# Interface chemistry of a minibinder against a Gimesia coiled-coil protein

The starting design is a helical minibinder of 87 residues that lays its second and third helices against a helical surface of its target, a coiled coil domain-containing protein from Gimesia. All structures and binding effects described here are computed, and none has been measured.

Target sequence: MSRDAYVEKLKAQIDEWNAKLDQWEAKAREAEANTKISYERRLNELRQQRNEAQSKLDELQSAGEQAWEDLKSSAEKAFSDLQAGFERASSHFQ

Starting design: SRAERIRRRTAELRRQLAAARRAYRDLRRSPGPEAQELGELFASLIRQIQQLLRKLARGKLPARNVFRDNAREFHQLMEIYRALRRQ

This is the structural model for those sequences.
């Protein structure tokens, strides 16, 4: 897979996660007060993980040839962690 | 222009930061686990706003969705805070 194709794959993944965050934010707005705090805590954790993944993607897009493989490895970990976070959160917001 | 967008975003974030800090200080004095949990969420929001302000001060302009997500979180936490204070 080319470097450009790989970056576009990661961008698409973040777009999917942003859409899911929008859906869960809407659920939080309609929830009762105690549930709102619990939802906002989980959303805050996911937003932090999403921001980390976005930061790694930005680094990868600006990477020189020498840094690519190390940054790719770091990005893969951040994206894997975020995917696991979304999978765990699914039951919470269902 | 880009400079006008940076100025507008900075002004909005500074207003949000001031309000979030007031809510945080009030929540620190409040008893109960709900006030403690909400206070932690405000502390996280304050750090996030400060990071955005630092980027803007360096002339960097984060993507529009970053500001949208920040504003949604700010307004949601303020809504919860006002509801908590009506009790």

On helix 2 of the binder, Glu34 and Glu37 lie against target Ile37, and Glu37 also forms a salt bridge with target Arg41. Binder Leu41 rests on target Glu40, Arg41 and Asn44, and binder Ser44 hydrogen-bonds to that same asparagine.

On helix 3, binder Leu77 contacts target Glu40, and binder Ile80 covers target Lys36 and Ile37. Binder Gln76 lies against target Arg29 and Glu40 and hydrogen-bonds to the backbone of target Ala28. The other contacts are electrostatically mixed. Binder Asp69 pairs with target Arg50 but sits near target Glu25 and Asp22. Binder Arg72 pairs with those acids but approaches target Arg29, while binder Glu73 pairs with target Arg47 but lies close to target Glu40.

## The margins of the interface

Applied to the starting design, Glu34→Gln is predicted to be binding-neutral. The glutamine keeps the contact with target Ile37 and adds a hydrogen bond to target Asn34. Such a bond may do little more than replace one to water, and the mutation is not kept.

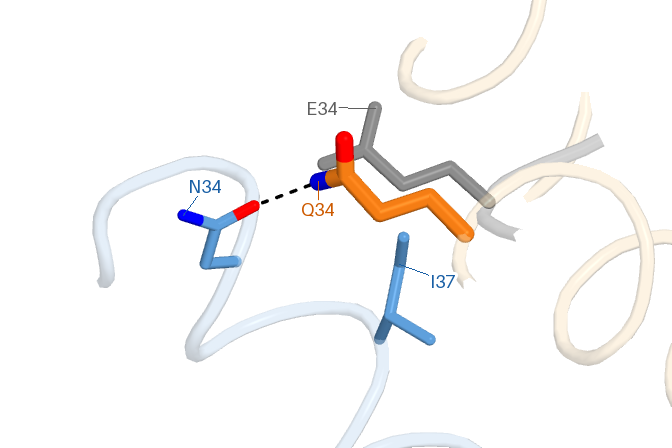
Binder Glu34→Gln beside target Asn34 and Ile37, with the old side chain in gray, the new one in orange and target residues in blue. Throughout, dashed lines are the polar contacts of just the one model drawn; the text follows the consensus of the predictions, so the two can differ.

By the model's reckoning, the Glu79→Ser variant is a stronger binder than the starting design. Neither side chain at this helix 3 position makes a lasting contact with the target, so the contacts do not explain the gain. This variant becomes the working design, on which further mutations are built.

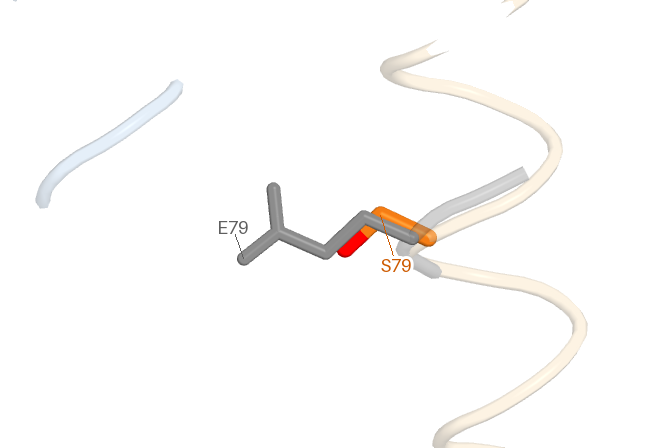
Binder Glu79→Ser, with no target residue close enough to be drawn.

## Helix 3 and the surface around target Glu40

As a variant of the working design, Leu77→Ile is expected to be a far weaker binder of the target. The leucine rests on target Glu40, whereas the isoleucine design cannot be placed on the target with confidence. Isoleucine is equally large but branches next to the backbone, which suggests that shape matters here as well as hydrophobicity. Leu77 stays.

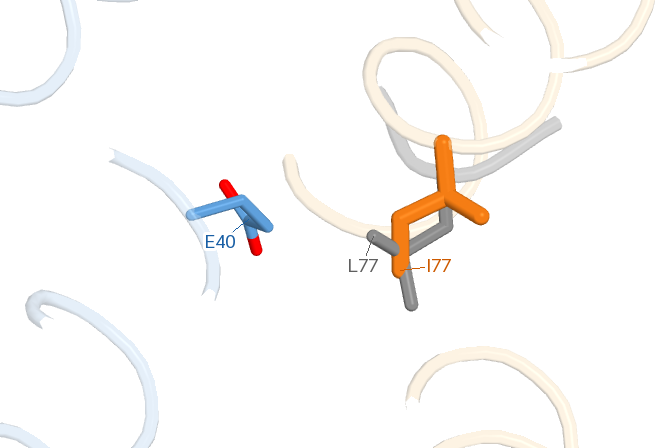
Binder Leu77→Ile beside target Glu40.

Applied together to the working design, Glu73→Leu and Leu77→Glu strongly disfavor predicted binding. No reliable bound arrangement emerges. Leucine cannot form the salt bridge that Glu73 makes with target Arg47, and a glutamate replacing Leu77 would bring negative charge against target Glu40. Either change could be responsible, and both are discarded.

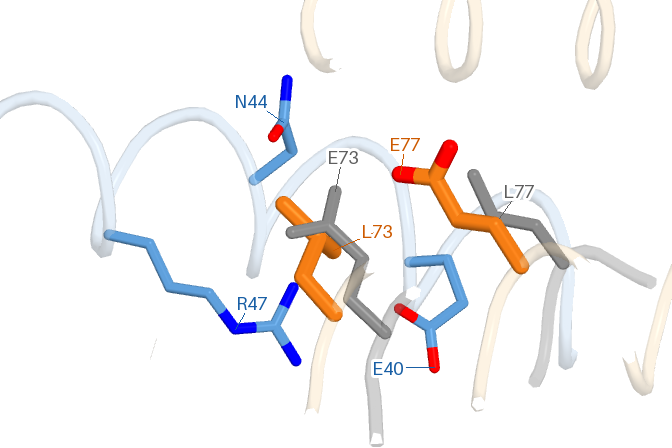
Binder Glu73→Leu and Leu77→Glu with target Glu40, Asn44 and Arg47.

The model rates the Glu73→Gln variant a stronger binder than the working design. Glutamine still lies against target Arg47 but gives up the salt bridge, and binder Ser44 loses a hydrogen bond to target Gln48. These losses do not explain an improvement. One possibility is that the neutral amide avoids repulsion from target Glu40, which lies near Glu73 in the starting design. Gln73 is carried forward.

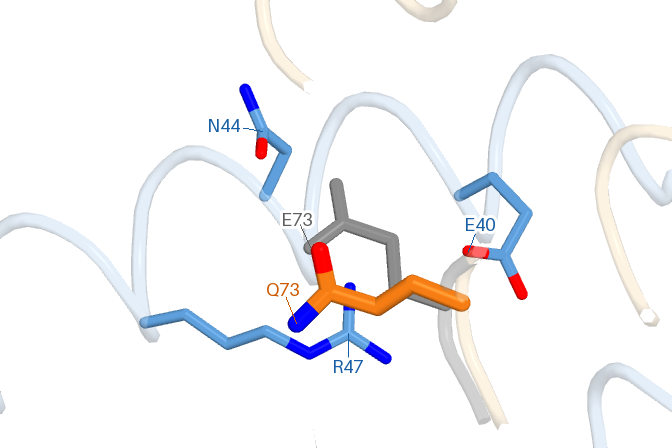
Binder Glu73→Gln with target Glu40, Asn44 and Arg47.

As a variant of the working design, Ala83→Pro is computed to be an equally effective binder. Neither residue holds a contact with the target. Proline usually disrupts a helix, but so near the end of the chain it may disturb little that matters. Ala83 is retained.

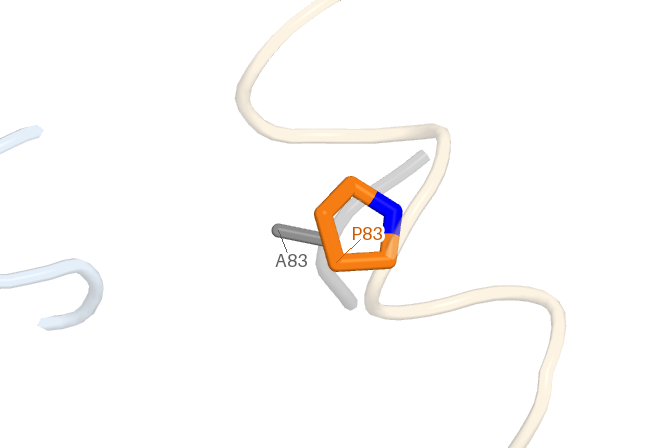
Binder Ala83→Pro, with no target residue near enough to show.

## Around target Ile37

Introduced together into the working design, Gly32→Arg and Glu34→Asp are predicted to favor binding. Position 32, in a binder loop, has no persistent target contact before or after, and the shorter Asp34 only grazes target Ile37, on which the glutamate rests. The contacts offer no clear reason for the gain, and neither mutation can be credited alone. Both enter the working design.

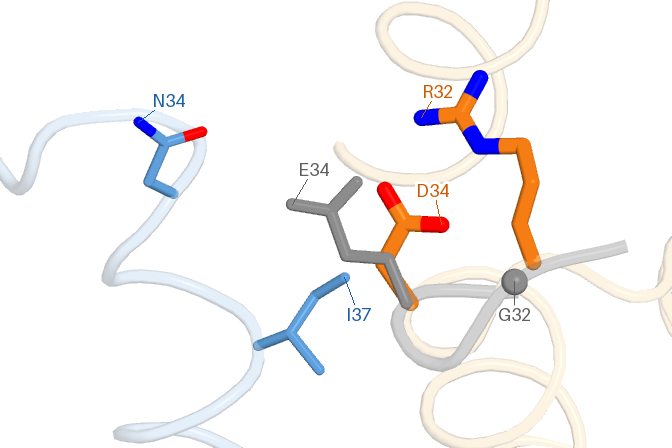
Binder Gly32→Arg and Glu34→Asp with target Asn34 and Ile37.

By the model's reckoning, the Glu37→Lys variant is a far weaker binder than the working design. The glutamate lies across target Ile37 and Arg41 and pairs with the arginine's charge, while the lysine design yields no dependable complex. Charge reversal probably turns an attraction into a repulsion, and the mutation is dropped.

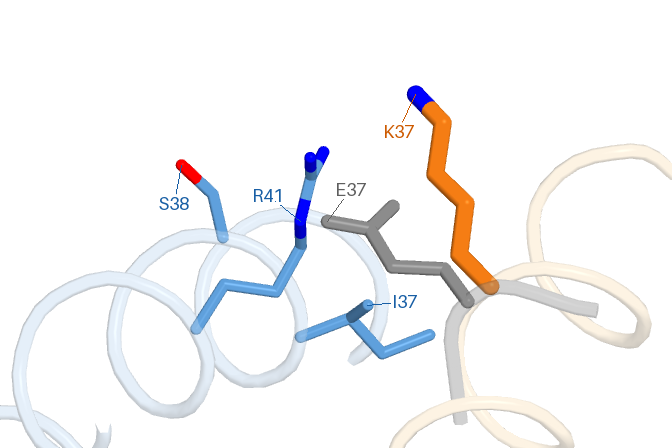
Binder Glu37→Lys with target Ile37, Ser38 and Arg41.

As a variant of the working design, Ile80→Val is predicted to bind the target much more weakly. Valine still touches target Lys36 and Ile37, but with one carbon fewer it may cover their nonpolar surfaces less fully. Other contacts shift too. Binder Gln76 loses a hydrogen bond to target Glu40, binder Gln73 gains one to target Asn44, and binder Asp69 regains its salt bridge with target Arg50 while approaching the like charge of target Glu25. The cost may therefore include a reseating of helix 3. Ile80 stays.

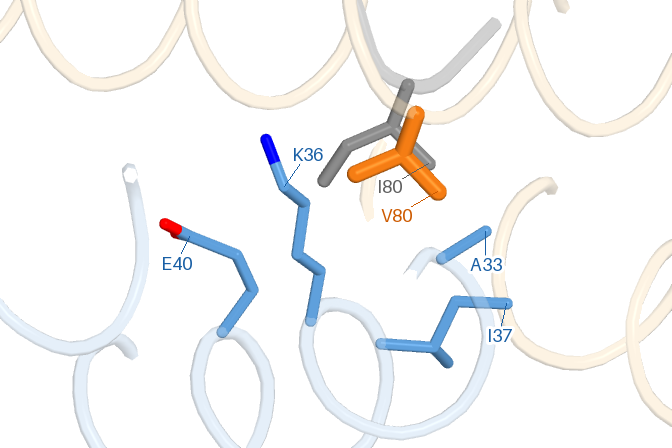
Binder Ile80→Val with target Ala33, Lys36, Ile37 and Glu40.

## The surfaces around target Arg50 and Arg41

Applied to the working design, the pair Gln51→Lys and Asp69→Ser is binding-neutral in the model. Binder position 51, on helix 2, engages the target with neither side chain. Asp69 makes only marginal contact with target Arg50, whereas serine hydrogen-bonds to it, and binder Gln73 gains a hydrogen bond to target Asn44. These bonds may be worth little, or the lysine may offset them. Neither mutation is kept.

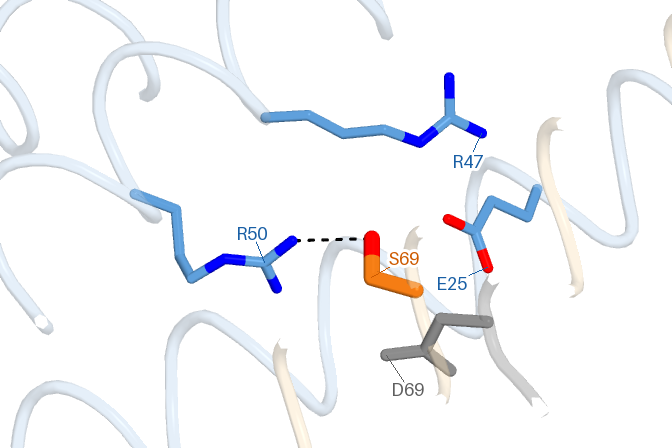
Binder Asp69→Ser with target Glu25, Arg47 and Arg50.

The model judges the Leu41→Gln variant a far weaker binder than the working design. Leucine spans target Glu40, Arg41 and Asn44. Glutamine keeps the contacts with the charged pair and hydrogen-bonds to the backbone of target Ile37, but leaves the asparagine. Binder Ser44 also loses its bond to target Asn44, and binder Gln73 comes away from target Arg47.

New contacts appear, from binder Leu38 to target Ile37, binder Gln48 to target Gln48 and binder Asp69 to target Arg50, but they do not compensate. This central site seems to need a nonpolar side chain, perhaps because burying an amide strips it of water. Leu41 is retained.

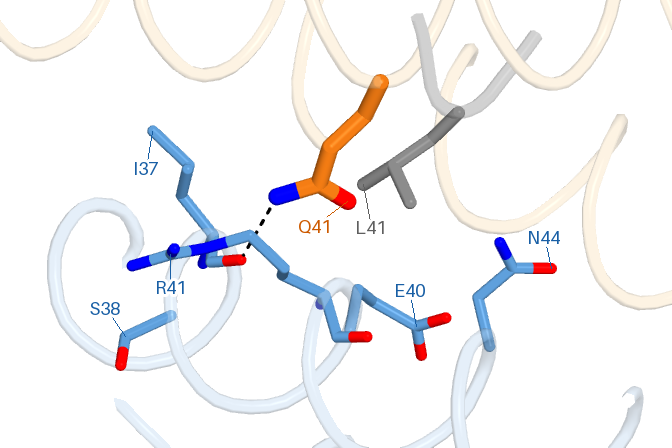
Binder Leu41→Gln with target Ile37, Ser38, Glu40, Arg41 and Asn44.

As a variant of the working design, Asp69→Gln is expected to bind the target equally well. Both side chains merely brush target Arg50, which suggests that the negative charge brings little net benefit in this design. The working design is unchanged.

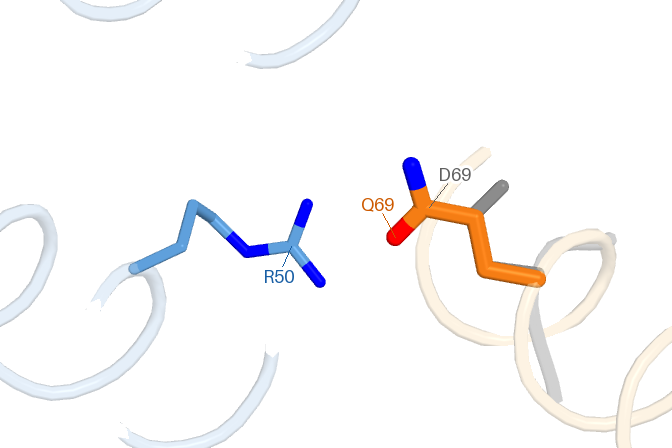
Binder Asp69→Gln beside target Arg50.

Applied to the working design, Glu37→Val strongly disfavors computed binding. Valine preserves the packing against target Ile37 and Arg41 but cannot form the salt bridge. Taken with the lysine result, this implies that packing alone is insufficient here and that the negative charge matters. The valine is rejected.

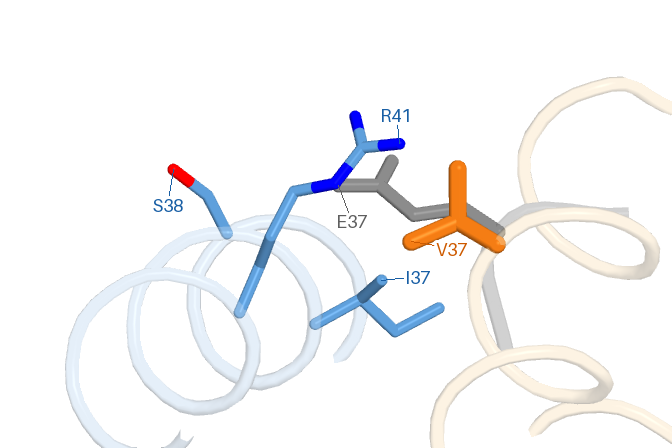
Binder Glu37→Val with target Ile37, Ser38 and Arg41.

By the model's reckoning, the Glu37→Asp variant is as good a binder as the working design. Aspartate loses the contact with target Ile37 but still lies against target Arg41 and keeps the salt bridge. Charge thus appears more important than length at this position. With no gain from the exchange, Glu37 stays.

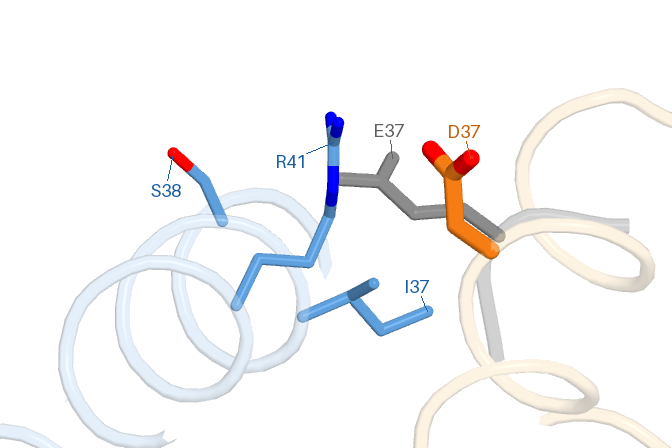
Binder Glu37→Asp with target Ile37, Ser38 and Arg41.

As a variant of the working design, Gln48→Thr with Asp69→Ser is predicted to be a far stronger binder of the target. On helix 2, binder Gln48 has no stable target contact, and the threonine touches target Asn51 only lightly. Ser69 again replaces a marginal contact with target Arg50 by a hydrogen bond. The interface also spreads around the start of helix 3, where binder Ala63 and Val66 settle on target Gln54 and binder Asn65 meets target Asn18.

The smaller side chains may let this end of the binder approach more closely. Since Ser69 gives no gain when paired with Lys51, its hydrogen bond seems an incomplete explanation, and neither mutation is tested alone. Both are carried forward.

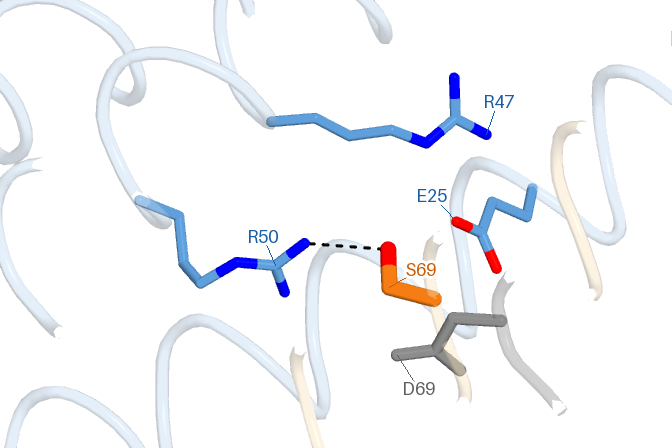
Binder Asp69→Ser with target Glu25, Arg47 and Arg50.

Applied to this new working design, Glu37→Asp is predicted to be binding-neutral. The glutamate now only skims target Ile37 and Arg41, whereas aspartate forms a salt bridge with the arginine. Restoring the bridge brings no advantage, so a nearby negative charge may be enough without a close ion pair. Glu37 remains.

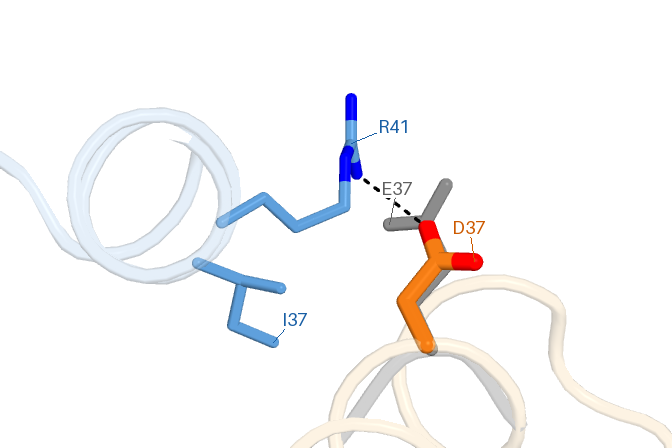
Binder Glu37→Asp beside target Ile37 and Arg41.

## Contacts with target Gln54 and Arg29

The model rates the variant carrying Ala63→Ser and Gln76→Trp a far weaker binder than the working design. Binder Ala63, in the loop before helix 3, rests on target Gln54, while binder Gln76 lies against target Arg29 and Glu40 and hydrogen-bonds to the glutamate. With both replaced, the binder's position on the target is uncertain. Tryptophan may be too bulky for the glutamine's site, or serine may suit the loop contact poorly, but the effects cannot be separated. Neither is kept.

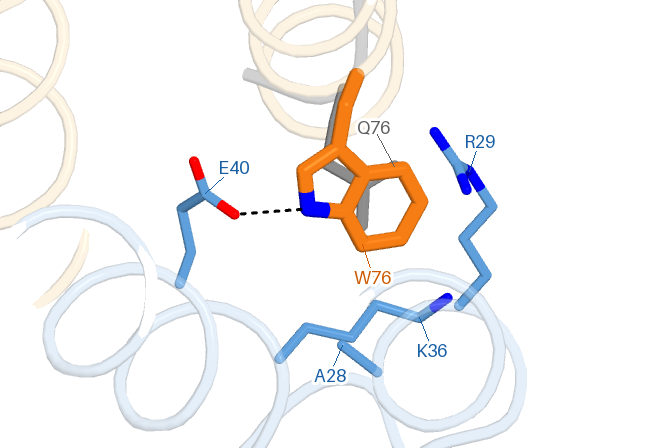
Binder Gln76→Trp with target Ala28, Arg29, Lys36 and Glu40.

## The interface as a whole

The best design overall is the one formed by adding Gln48→Thr and Asp69→Ser to the earlier Glu79→Ser, Glu73→Gln, Gly32→Arg and Glu34→Asp. It is predicted to bind far better than the starting design, and its interface is modelled with confidence.

Final design: SRAERIRRRTAELRRQLAAARRAYRDLRRSPRPDAQELGELFASLIRTIQQLLRKLARGKLPARNVFRSNARQFHQLMSIYRALRRQ

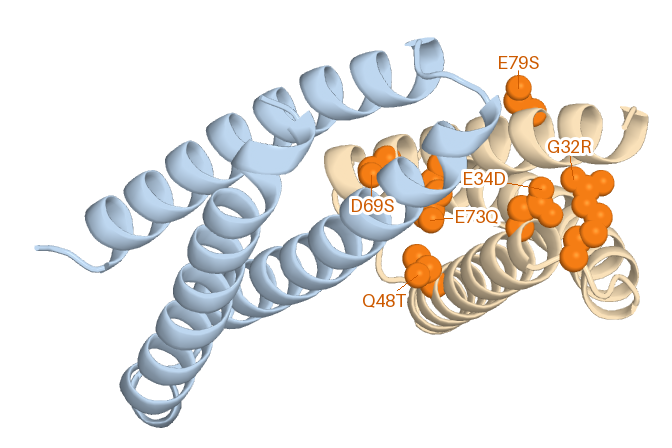
The final complex, with the target in pale blue, the binder in pale orange and side chains that differ from the start as orange spheres.

The predictions favor a nonpolar center of binder Leu41, Leu77 and Ile80, laid over target Lys36, Ile37, Glu40, Arg41 and Asn44. Around it they favor mostly neutral polar side chains: binder Ser44 toward target Asn44 and Gln48, binder Gln73 toward target Asn44 and Arg47, and binder Gln76 toward target Arg29 and Glu40. Binder Thr48 and Ser69 are favored as a pair, with the serine bonded to target Arg50 and binder Ala63, Asn65 and Val66 extending the interface to target Asn18 and Gln54.

Charge appears useful only in particular places. An acid of either length suits binder position 37, near target Arg41, whereas an amide outperforms the acid at position 73. Binder Arg72 pairs with target Asp22 and Glu25, although its contribution is untested. The predictions argue against a positive or nonpolar residue at binder position 37, a polar one at 41, and even modest changes of shape or size at 77 and 80. Less certainly, because each is seen only alongside another mutation, they also argue against an acid at 77 and a bulky aromatic at 76.